# Reshaping a minibinder on the helical face of a Clp R domain

The binder covers a largely hydrophobic helical face of a Clp R domain-containing protein from Bacteroidales, along with residues near the target's N-terminus. It is a 74-residue minibinder that meets this surface with its first and third helices and nearby loops. Every complex here is a computer model, and every binding outcome is a prediction rather than a measurement.

Target sequence: MQTQVSQELLKIISYARDEAMRTGDYAISTDHLLLGILRHSDNDACTCMKALGVDLAELKQTVEGSLFRPSGIAYSEADKLSFSRSAQNTLNLCIIEATMSGADKIFSTHLLLAIAGSSGSVGLGYLKSLGLDHAALSDYMKKNGLLAARSVDAEEREAAARPMSILRIISSPDKIAS

Starting binder: MPNFKDEEFEEKARNFMAAPAEFFKKKKGGKPKSFEELTEEDFEEMKEFLKENNLDEYIDLAELAYEYIKKLKA

Modelled complex:
Amino acid sequence: MQTQVSQELLKIISYARDEAMRTGDYAISTDHLLLGILRHSDNDACTCMKALGVDLAELKQTVEGSLFRPSGIAYSEADKLSFSRSAQNTLNLCIIEATMSGADKIFSTHLLLAIAGSSGSVGLGYLKSLGLDHAALSDYMKKNGLLAARSVDAEEREAAARPMSILRIISSPDKIAS
Amino acid sequence: MPNFKDEEFEEKARNFMAAPAEFFKKKKGGKPKSFEELTEEDFEEMKEFLKENNLDEYIDLAELAYEYIKKLKA
């Protein structure tokens, strides 16, 4: 049975839960999903944002600053976390984005577009202040083949590339020159 | 660590992502439109298709999709 949720996205969502615990929130929000994308880092959503001039460290700091509580949540309480209503809506939009794109699986780019298509998130506000709304992100992703008919999973690509990184080398030849 | 790979989310993704193709295959002679190209009439027919096939649980997601596409085109 083919799963439509990529291993990349599953890991990002797992990171979003960790970010909610770190920031002290029992409700996993849309902004925690964005922090999950940033924490995962090696994904096309991050590549897209960097290509469009976003300072990802500044984005992370801005979002974190709006979320931090005085204390975090212990791992023994991890089962008490749940997705906020807005995050559930964002995840539904993520499915819709992948459907609109004709994609085989849901990846980080679909989640980033879903965040951009949501409302009320600090991360979206930051991106919009740079002129990067849903249309701008979508246009870049379409022009660069990052949305439709993509079956390459970043986590699967990493596993398949050990001990060699040929796919990454082709897309990022400077990493070899280092 | 908590696994968001919830059977329910994965099933929702699988079933919903297939729905436009199944609708067009069974109701429109097998020539699918992209999900973005659905007219209001197509969309109402798709919701009826979901009801006919005991997929009522996806009607709210289909309604969300239609409103979302309208918002993005506005």

Each candidate is made from the working design, the best so far, and compared with it. Changed residues always belong to the binder, and the residues they touch belong to the target.

## M1N, K12R and M17R

What happens when M1N accompanies two new arginines? Binder M1 has no stable contact, K12 hydrogen-bonds to N92 and touches I95, and M17 rests against Q4, A98 and I106.

The candidate comes out far behind in the prediction. The binder shifts, N1 and R12 find no lasting partner, and binder R17 only grazes the target. Binder F9 loses V5 and I95, suggesting that the first helix is unseated.

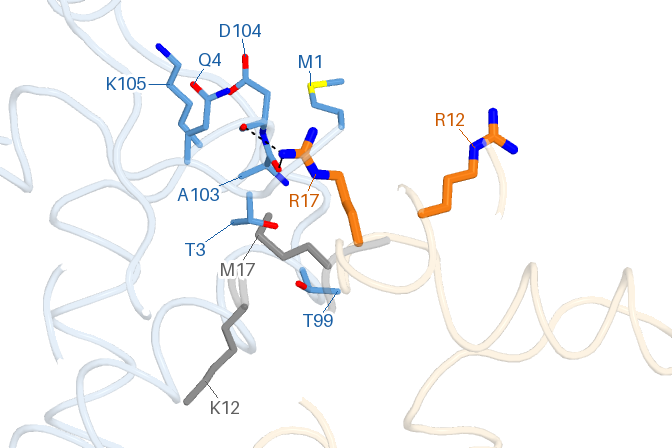
M17R and K12R near target Q4 and T99, with old side chains gray, new ones orange and target residues blue. Here and below, any dashes link polar atoms that lie close in one sampled model; the text follows the consensus of the predictions, so the two can differ.

## M17R, E36L and Y68K

Can M17R work alongside E36L and Y68K? Besides M17's contacts, this alters E36, which touches M100, and Y68, which lies against L93, I96, E97, M100 and G117 and hydrogen-bonds to E97 and H134.

The combination is predicted to be severely damaging, and the model cannot place the binder reliably. Losing the well-connected tyrosine ring is a plausible cause.

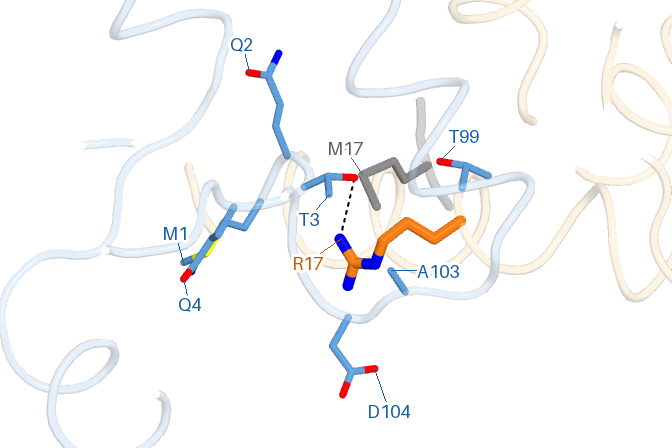
M17R with target Q4, T99 and A103.

## E10K, R14H and I69V

How do E10K, R14H and I69V fare together? The original residues touch V5, Q4 and M100, respectively.

This candidate falls far behind in the prediction. The binder sits differently, with K10 unengaged, H14 against distant L167 and V69 just brushing I96. The charge reversal at position 10 may contribute.

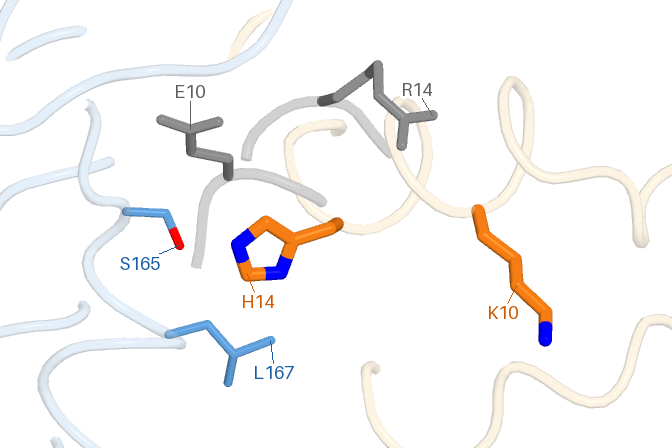
R14H and E10K with target S165 and L167.

## F35M and L64A

Does it matter if two hydrophobic side chains slim down? F35 covers T99 and M100, while L64 meets L93 and I96.

The pair is predicted to be tolerated, with no real difference, so the working design stays. M35 keeps both partners, while A64 hardly reaches I96. Apparently neither the ring at 35 nor leucine's full bulk at 64 is essential.

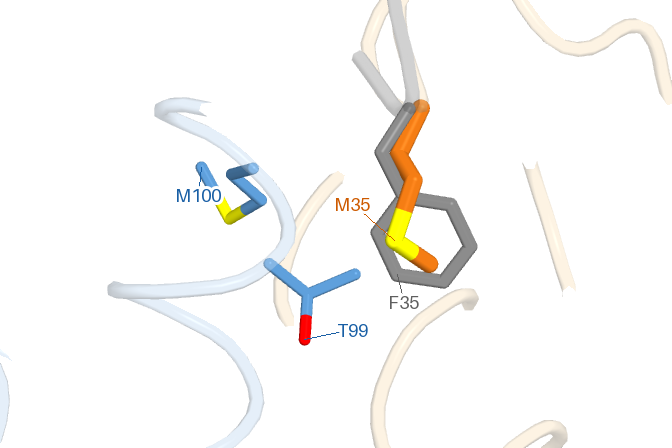
F35M beside target T99 and M100.

## L64I and Y68H

What about a branched isoleucine and a smaller ring? L64 and Y68 share L93 and I96, and the tyrosine also bonds to E97 and H134.

The candidate comes out behind in the prediction. In a shifted pose, I64 keeps only I96, and H68 keeps L93 and the E97 bond. Histidine is probably too short to span tyrosine's site.

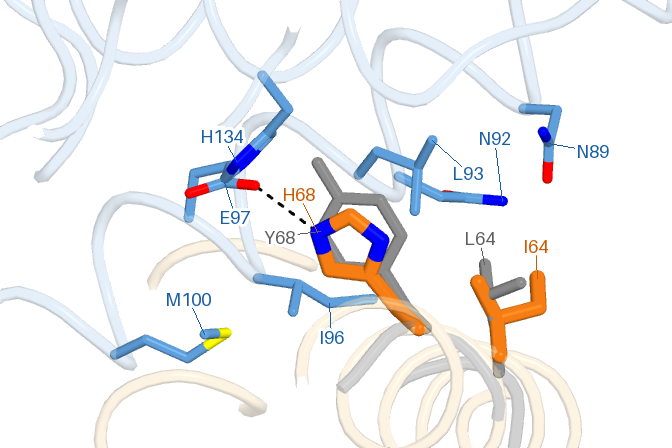
Y68H and L64I near target L93, I96, E97 and H134.

## Y68W and L72F

Is there room for larger aromatics on the third helix? Y68 bridges E97 and H134, and L72 leans on H134.

The prediction puts this pair far behind. The binder moves: W68 keeps the E97 bond and reaches A114 but loses M100 and H134, while F72 touches G117 and H134. The added bulk may prevent the original fit.

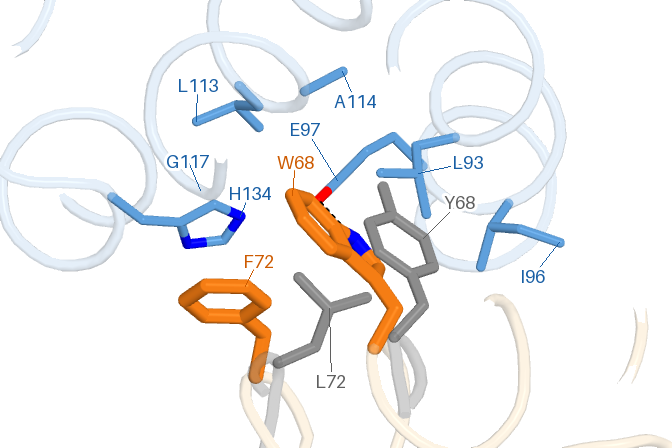
Y68W and L72F among target E97, A114, G117 and H134.

## F4Y and F35L

What follows from adding a hydroxyl at 4 and removing the ring at 35? F4 touches I13 and F83, and F35 covers T99 and M100.

The changes are predicted to be advantageous, and both enter the working design. Y4 lies against F83 and Q88 and hydrogen-bonds to N92, while L35 keeps its predecessor's partners. The new bond could explain the gain, although neither change is tested alone.

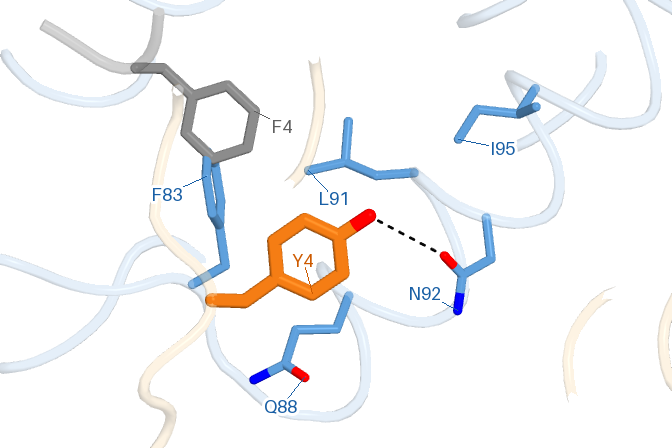
F4Y with target F83, Q88 and N92.

## R14E and P20T

How does the first helix take a charge reversal and the removal of a proline? R14 now only skims Q2 and Q4, and P20 touches T99.

This candidate comes out ahead in the prediction, so both changes carry forward. E14 settles against Q4, and T20 retains T99. Glutamate may fit beside Q4 better, or threonine may ease the backbone.

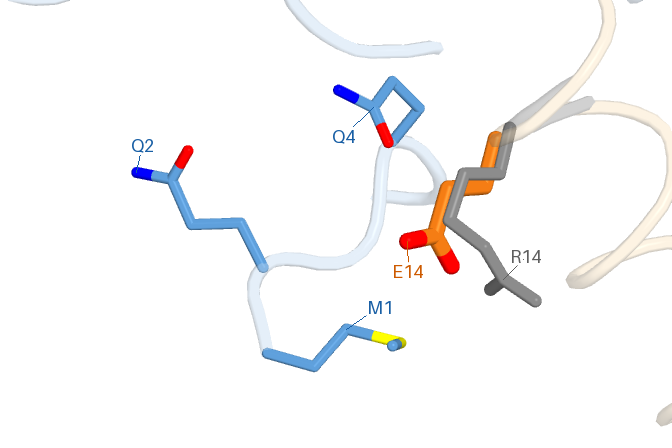
R14E near target M1, Q2 and Q4.

## E10L and M17R

What does M17R do when paired with E10L? Binder E10 touches target V5 and L10, and M17 meets Q4, A98 and I106.

The prediction is essentially level, and the working design stands. The new leucine keeps V5. The arginine hydrogen-bonds to Q4, T99 and the backbones of A98 and A103, but binder K12, F16 and L61 lose I95. Polar gains may be offset by lost hydrophobic cover.

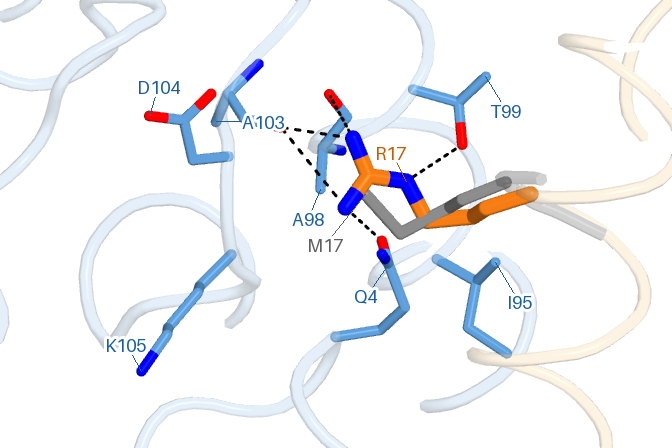
M17R among target Q4, A98, T99 and A103.

## E14L and L64D

Can one acid be removed and another introduced? E14 rests on Q4, and L64 on L93 and I96.

The exchange is predicted to be very damaging. The binder shifts, L14 just grazes M164, D64 has no stable partner, and binder K71 loses its bond to the G117 backbone. Aspartate is probably costly to bury against leucine and isoleucine.

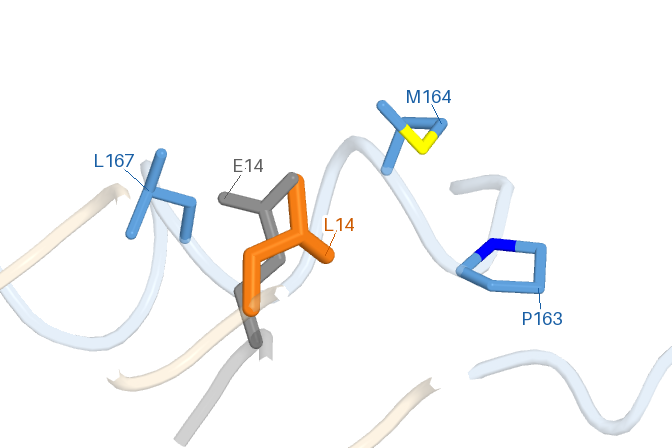
E14L near target P163, M164 and L167.

## M1D, D6W and E14Y

What do two new aromatics and a terminal aspartate bring? Binder M1 is unengaged, D6 forms a salt bridge with target R17, and E14 touches Q4.

These are predicted to be tolerated, without a gain, and are not kept. D1 stays free and Y14 retains Q4. W6 trades the salt bridge for V5, L9, L10, I13 and F83. Binder F9 and E10 lose some of those same partners, so tryptophan seems to redistribute contact.

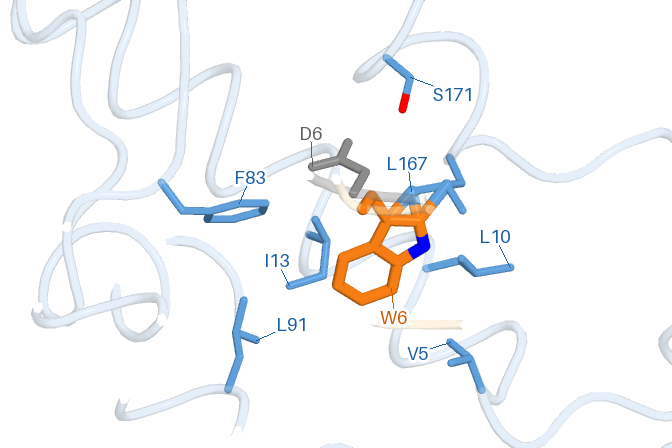
D6W beside target V5, L10, I13 and F83.

## M1N, K5T and I69V

How do M1N and I69V behave with K5T? Binder M1 lacks a partner, K5 brushes F83, and I69 touches M100.

The trio comes out ahead in the prediction and joins the working design. N1 hydrogen-bonds to Q88 through its backbone, while T5 and V69 keep the old contacts. Binder Y4 gains packing with N92, and L72 with M100, suggesting a closer fit. The earlier setbacks involving M1N and I69V may therefore reflect their companion changes.

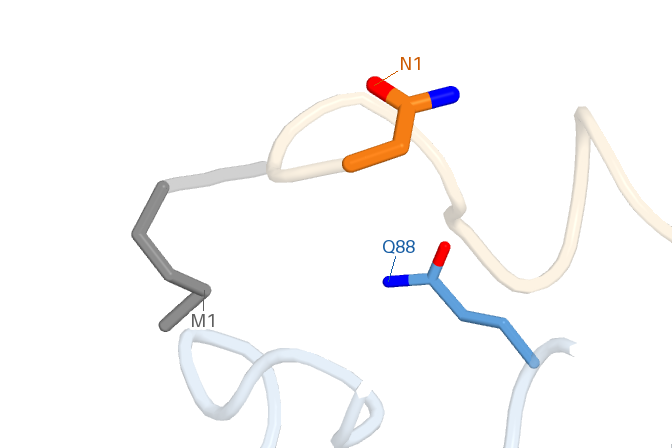
M1N beside target Q88.

## L35W and L64H

Can rings replace two leucines? L35 covers T99 and M100, and L64 covers L93 and I96.

A large setback is predicted. Neither new residue holds a contact, and the binder slides toward L167 and R168, losing Q88. Tryptophan may be too bulky at 35, or histidine too polar at 64.

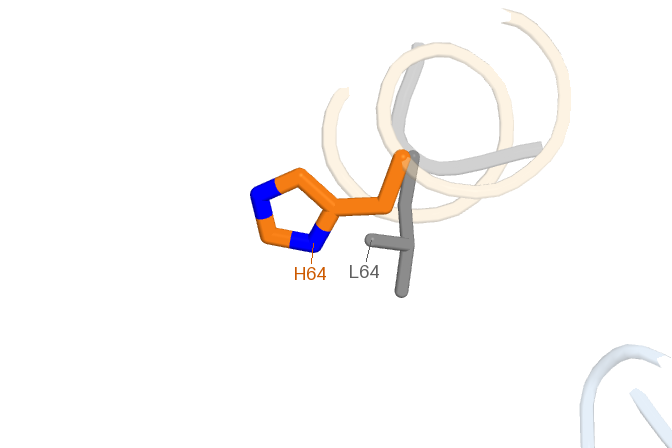
L64H, with no target residue near enough to be drawn.

## E57K, L64Q and Y68K

How does the third helix respond to two lysines and a glutamine? E57 has no lasting contact, whereas L64 and Y68 both cover L93 and I96.

This is predicted to be heavily damaging, with no dependable placement of the binder. Flexible polar side chains probably make poor cover for that hydrophobic patch.

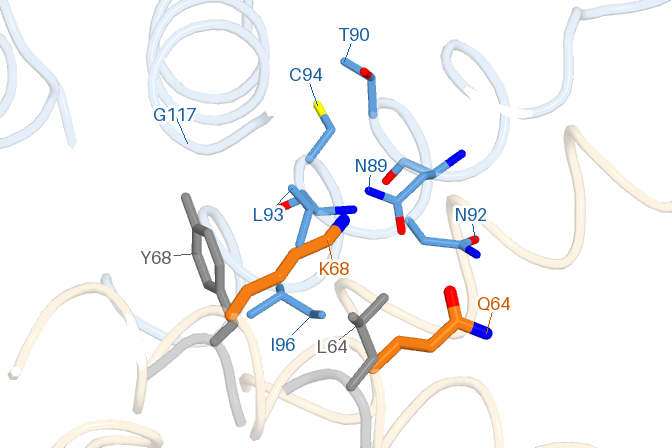
Y68K and L64Q near target L93, I96 and G117.

## Y4R and Y68W

What if both of these tyrosines change? Y4 touches Q88 and L91 and bonds to N92, while Y68 bonds to E97 and H134.

The candidate lands far behind in the prediction, and its position on the target is uncertain. Each tyrosine combines a flat ring with a hydroxyl, which the replacements seem unable to mimic.

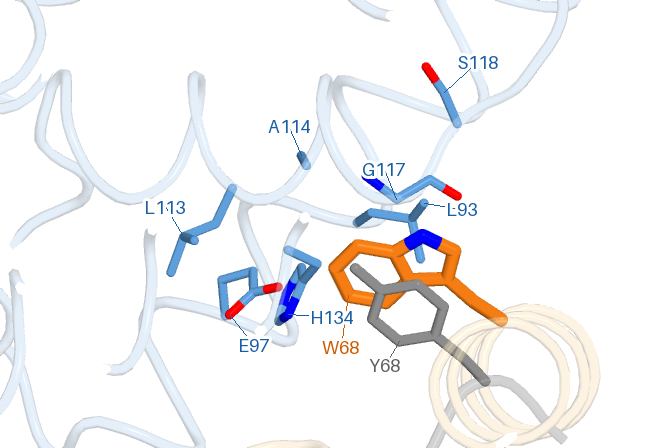
Y68W near target L93, E97 and H134.

## F9W, F16S and T20L

Can bulk be moved around the first helix? F9 nestles among V5, L9, I13, L91 and I95, F16 covers I95 and T99, and T20 touches T99.

The model finds no reliable binding arrangement, and the set is predicted to be severely damaging. Tryptophan may overfill F9's site while serine leaves I95 exposed.

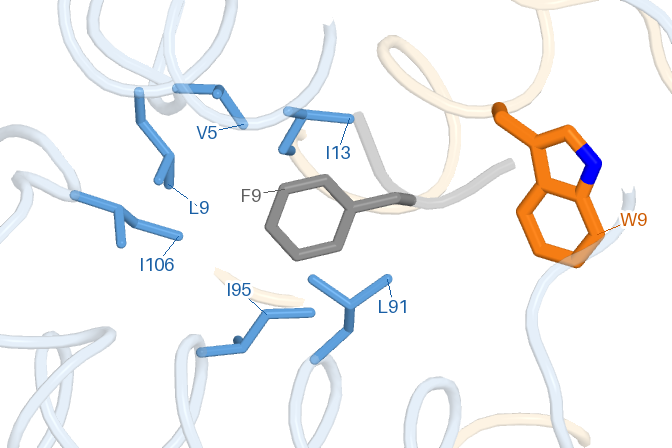
F9W among target V5, L9, I13, L91 and I95.

## Y4F and M17H

What happens when phenylalanine returns at 4, alongside histidine at 17? Y4 bonds to N92, and M17 lies against Q4, A98 and I106.

The pair comes out far behind in the prediction. The binder shifts, F4 loses contact, and H17 turns to target M1 and Q2. Since the starting design engages the target with F4, the missing hydroxyl may be only part of the cause.

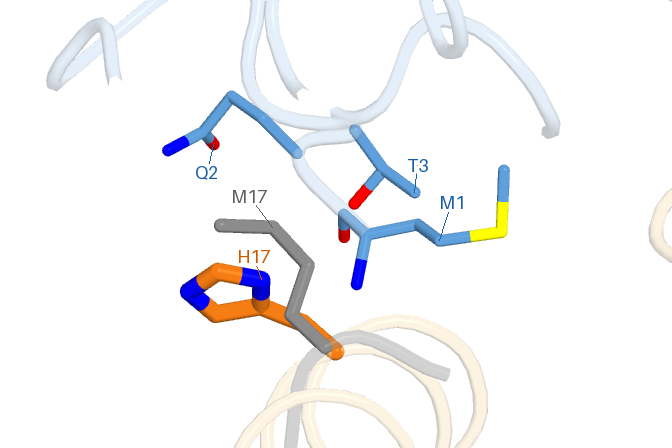
M17H near target M1, Q2 and T3.

## E36Q and L61V

How much do two conservative changes matter? E36 touches M100, and L61 meets N92, I95 and I96.

They are predicted to be very damaging. Neither Q36 nor V61 keeps a stable contact, and binder F16 loses T99. Valine may be too short, although the contacts alone do not explain so large a drop.

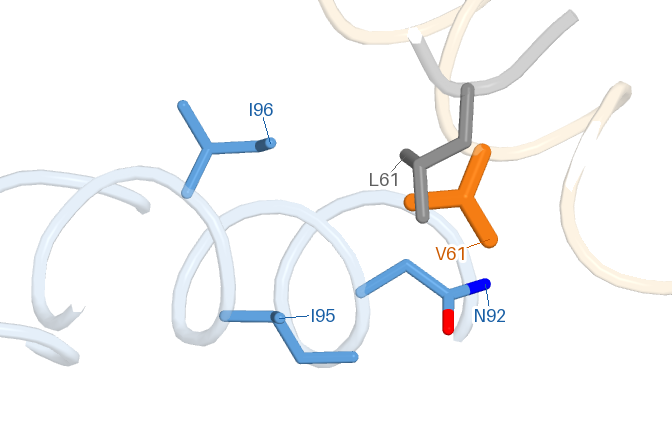
L61V beside target N92, I95 and I96.

## The resulting design

The best design combines M1N, F4Y, K5T, R14E, P20T, F35L and I69V. It comes out far ahead of the start in the prediction, with a confidently modelled interface.

Final binder: NPNYTDEEFEEKAENFMAATAEFFKKKKGGKPKSLEELTEEDFEEMKEFLKENNLDEYIDLAELAYEYVKKLKA

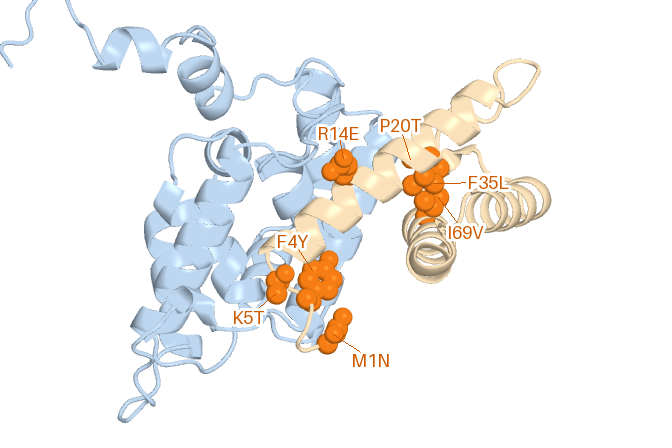
The final complex, with the target pale blue, the binder pale orange and changed side chains as orange spheres.

## What this target wants

The predictions favor hydrophobic cover over target L93, I95, I96 and M100, edged with hydrogen bonds. Binder F9, A13, F16 and L61 surround I95, while L64, A65 and Y68 cover I96. Tyrosine is favored at 68, where it bridges E97 and H134, and at 4, where it reaches N92.

Position 35 suits leucine, methionine or phenylalanine against T99 and M100, and position 64 suits leucine or even alanine. Methionine fits at 17, with arginine tolerated in one combination. Positions 6, 10 and 14 allow some variety, and the preferred design has acids at all three.

The predictions argue against polar residues at 64, replacing Y68, tryptophan at 9 or 35, and shortening F16 or L61. Because every candidate combines changes, these warnings are inferences, strongest where a position recurs, as 64 and 68 do.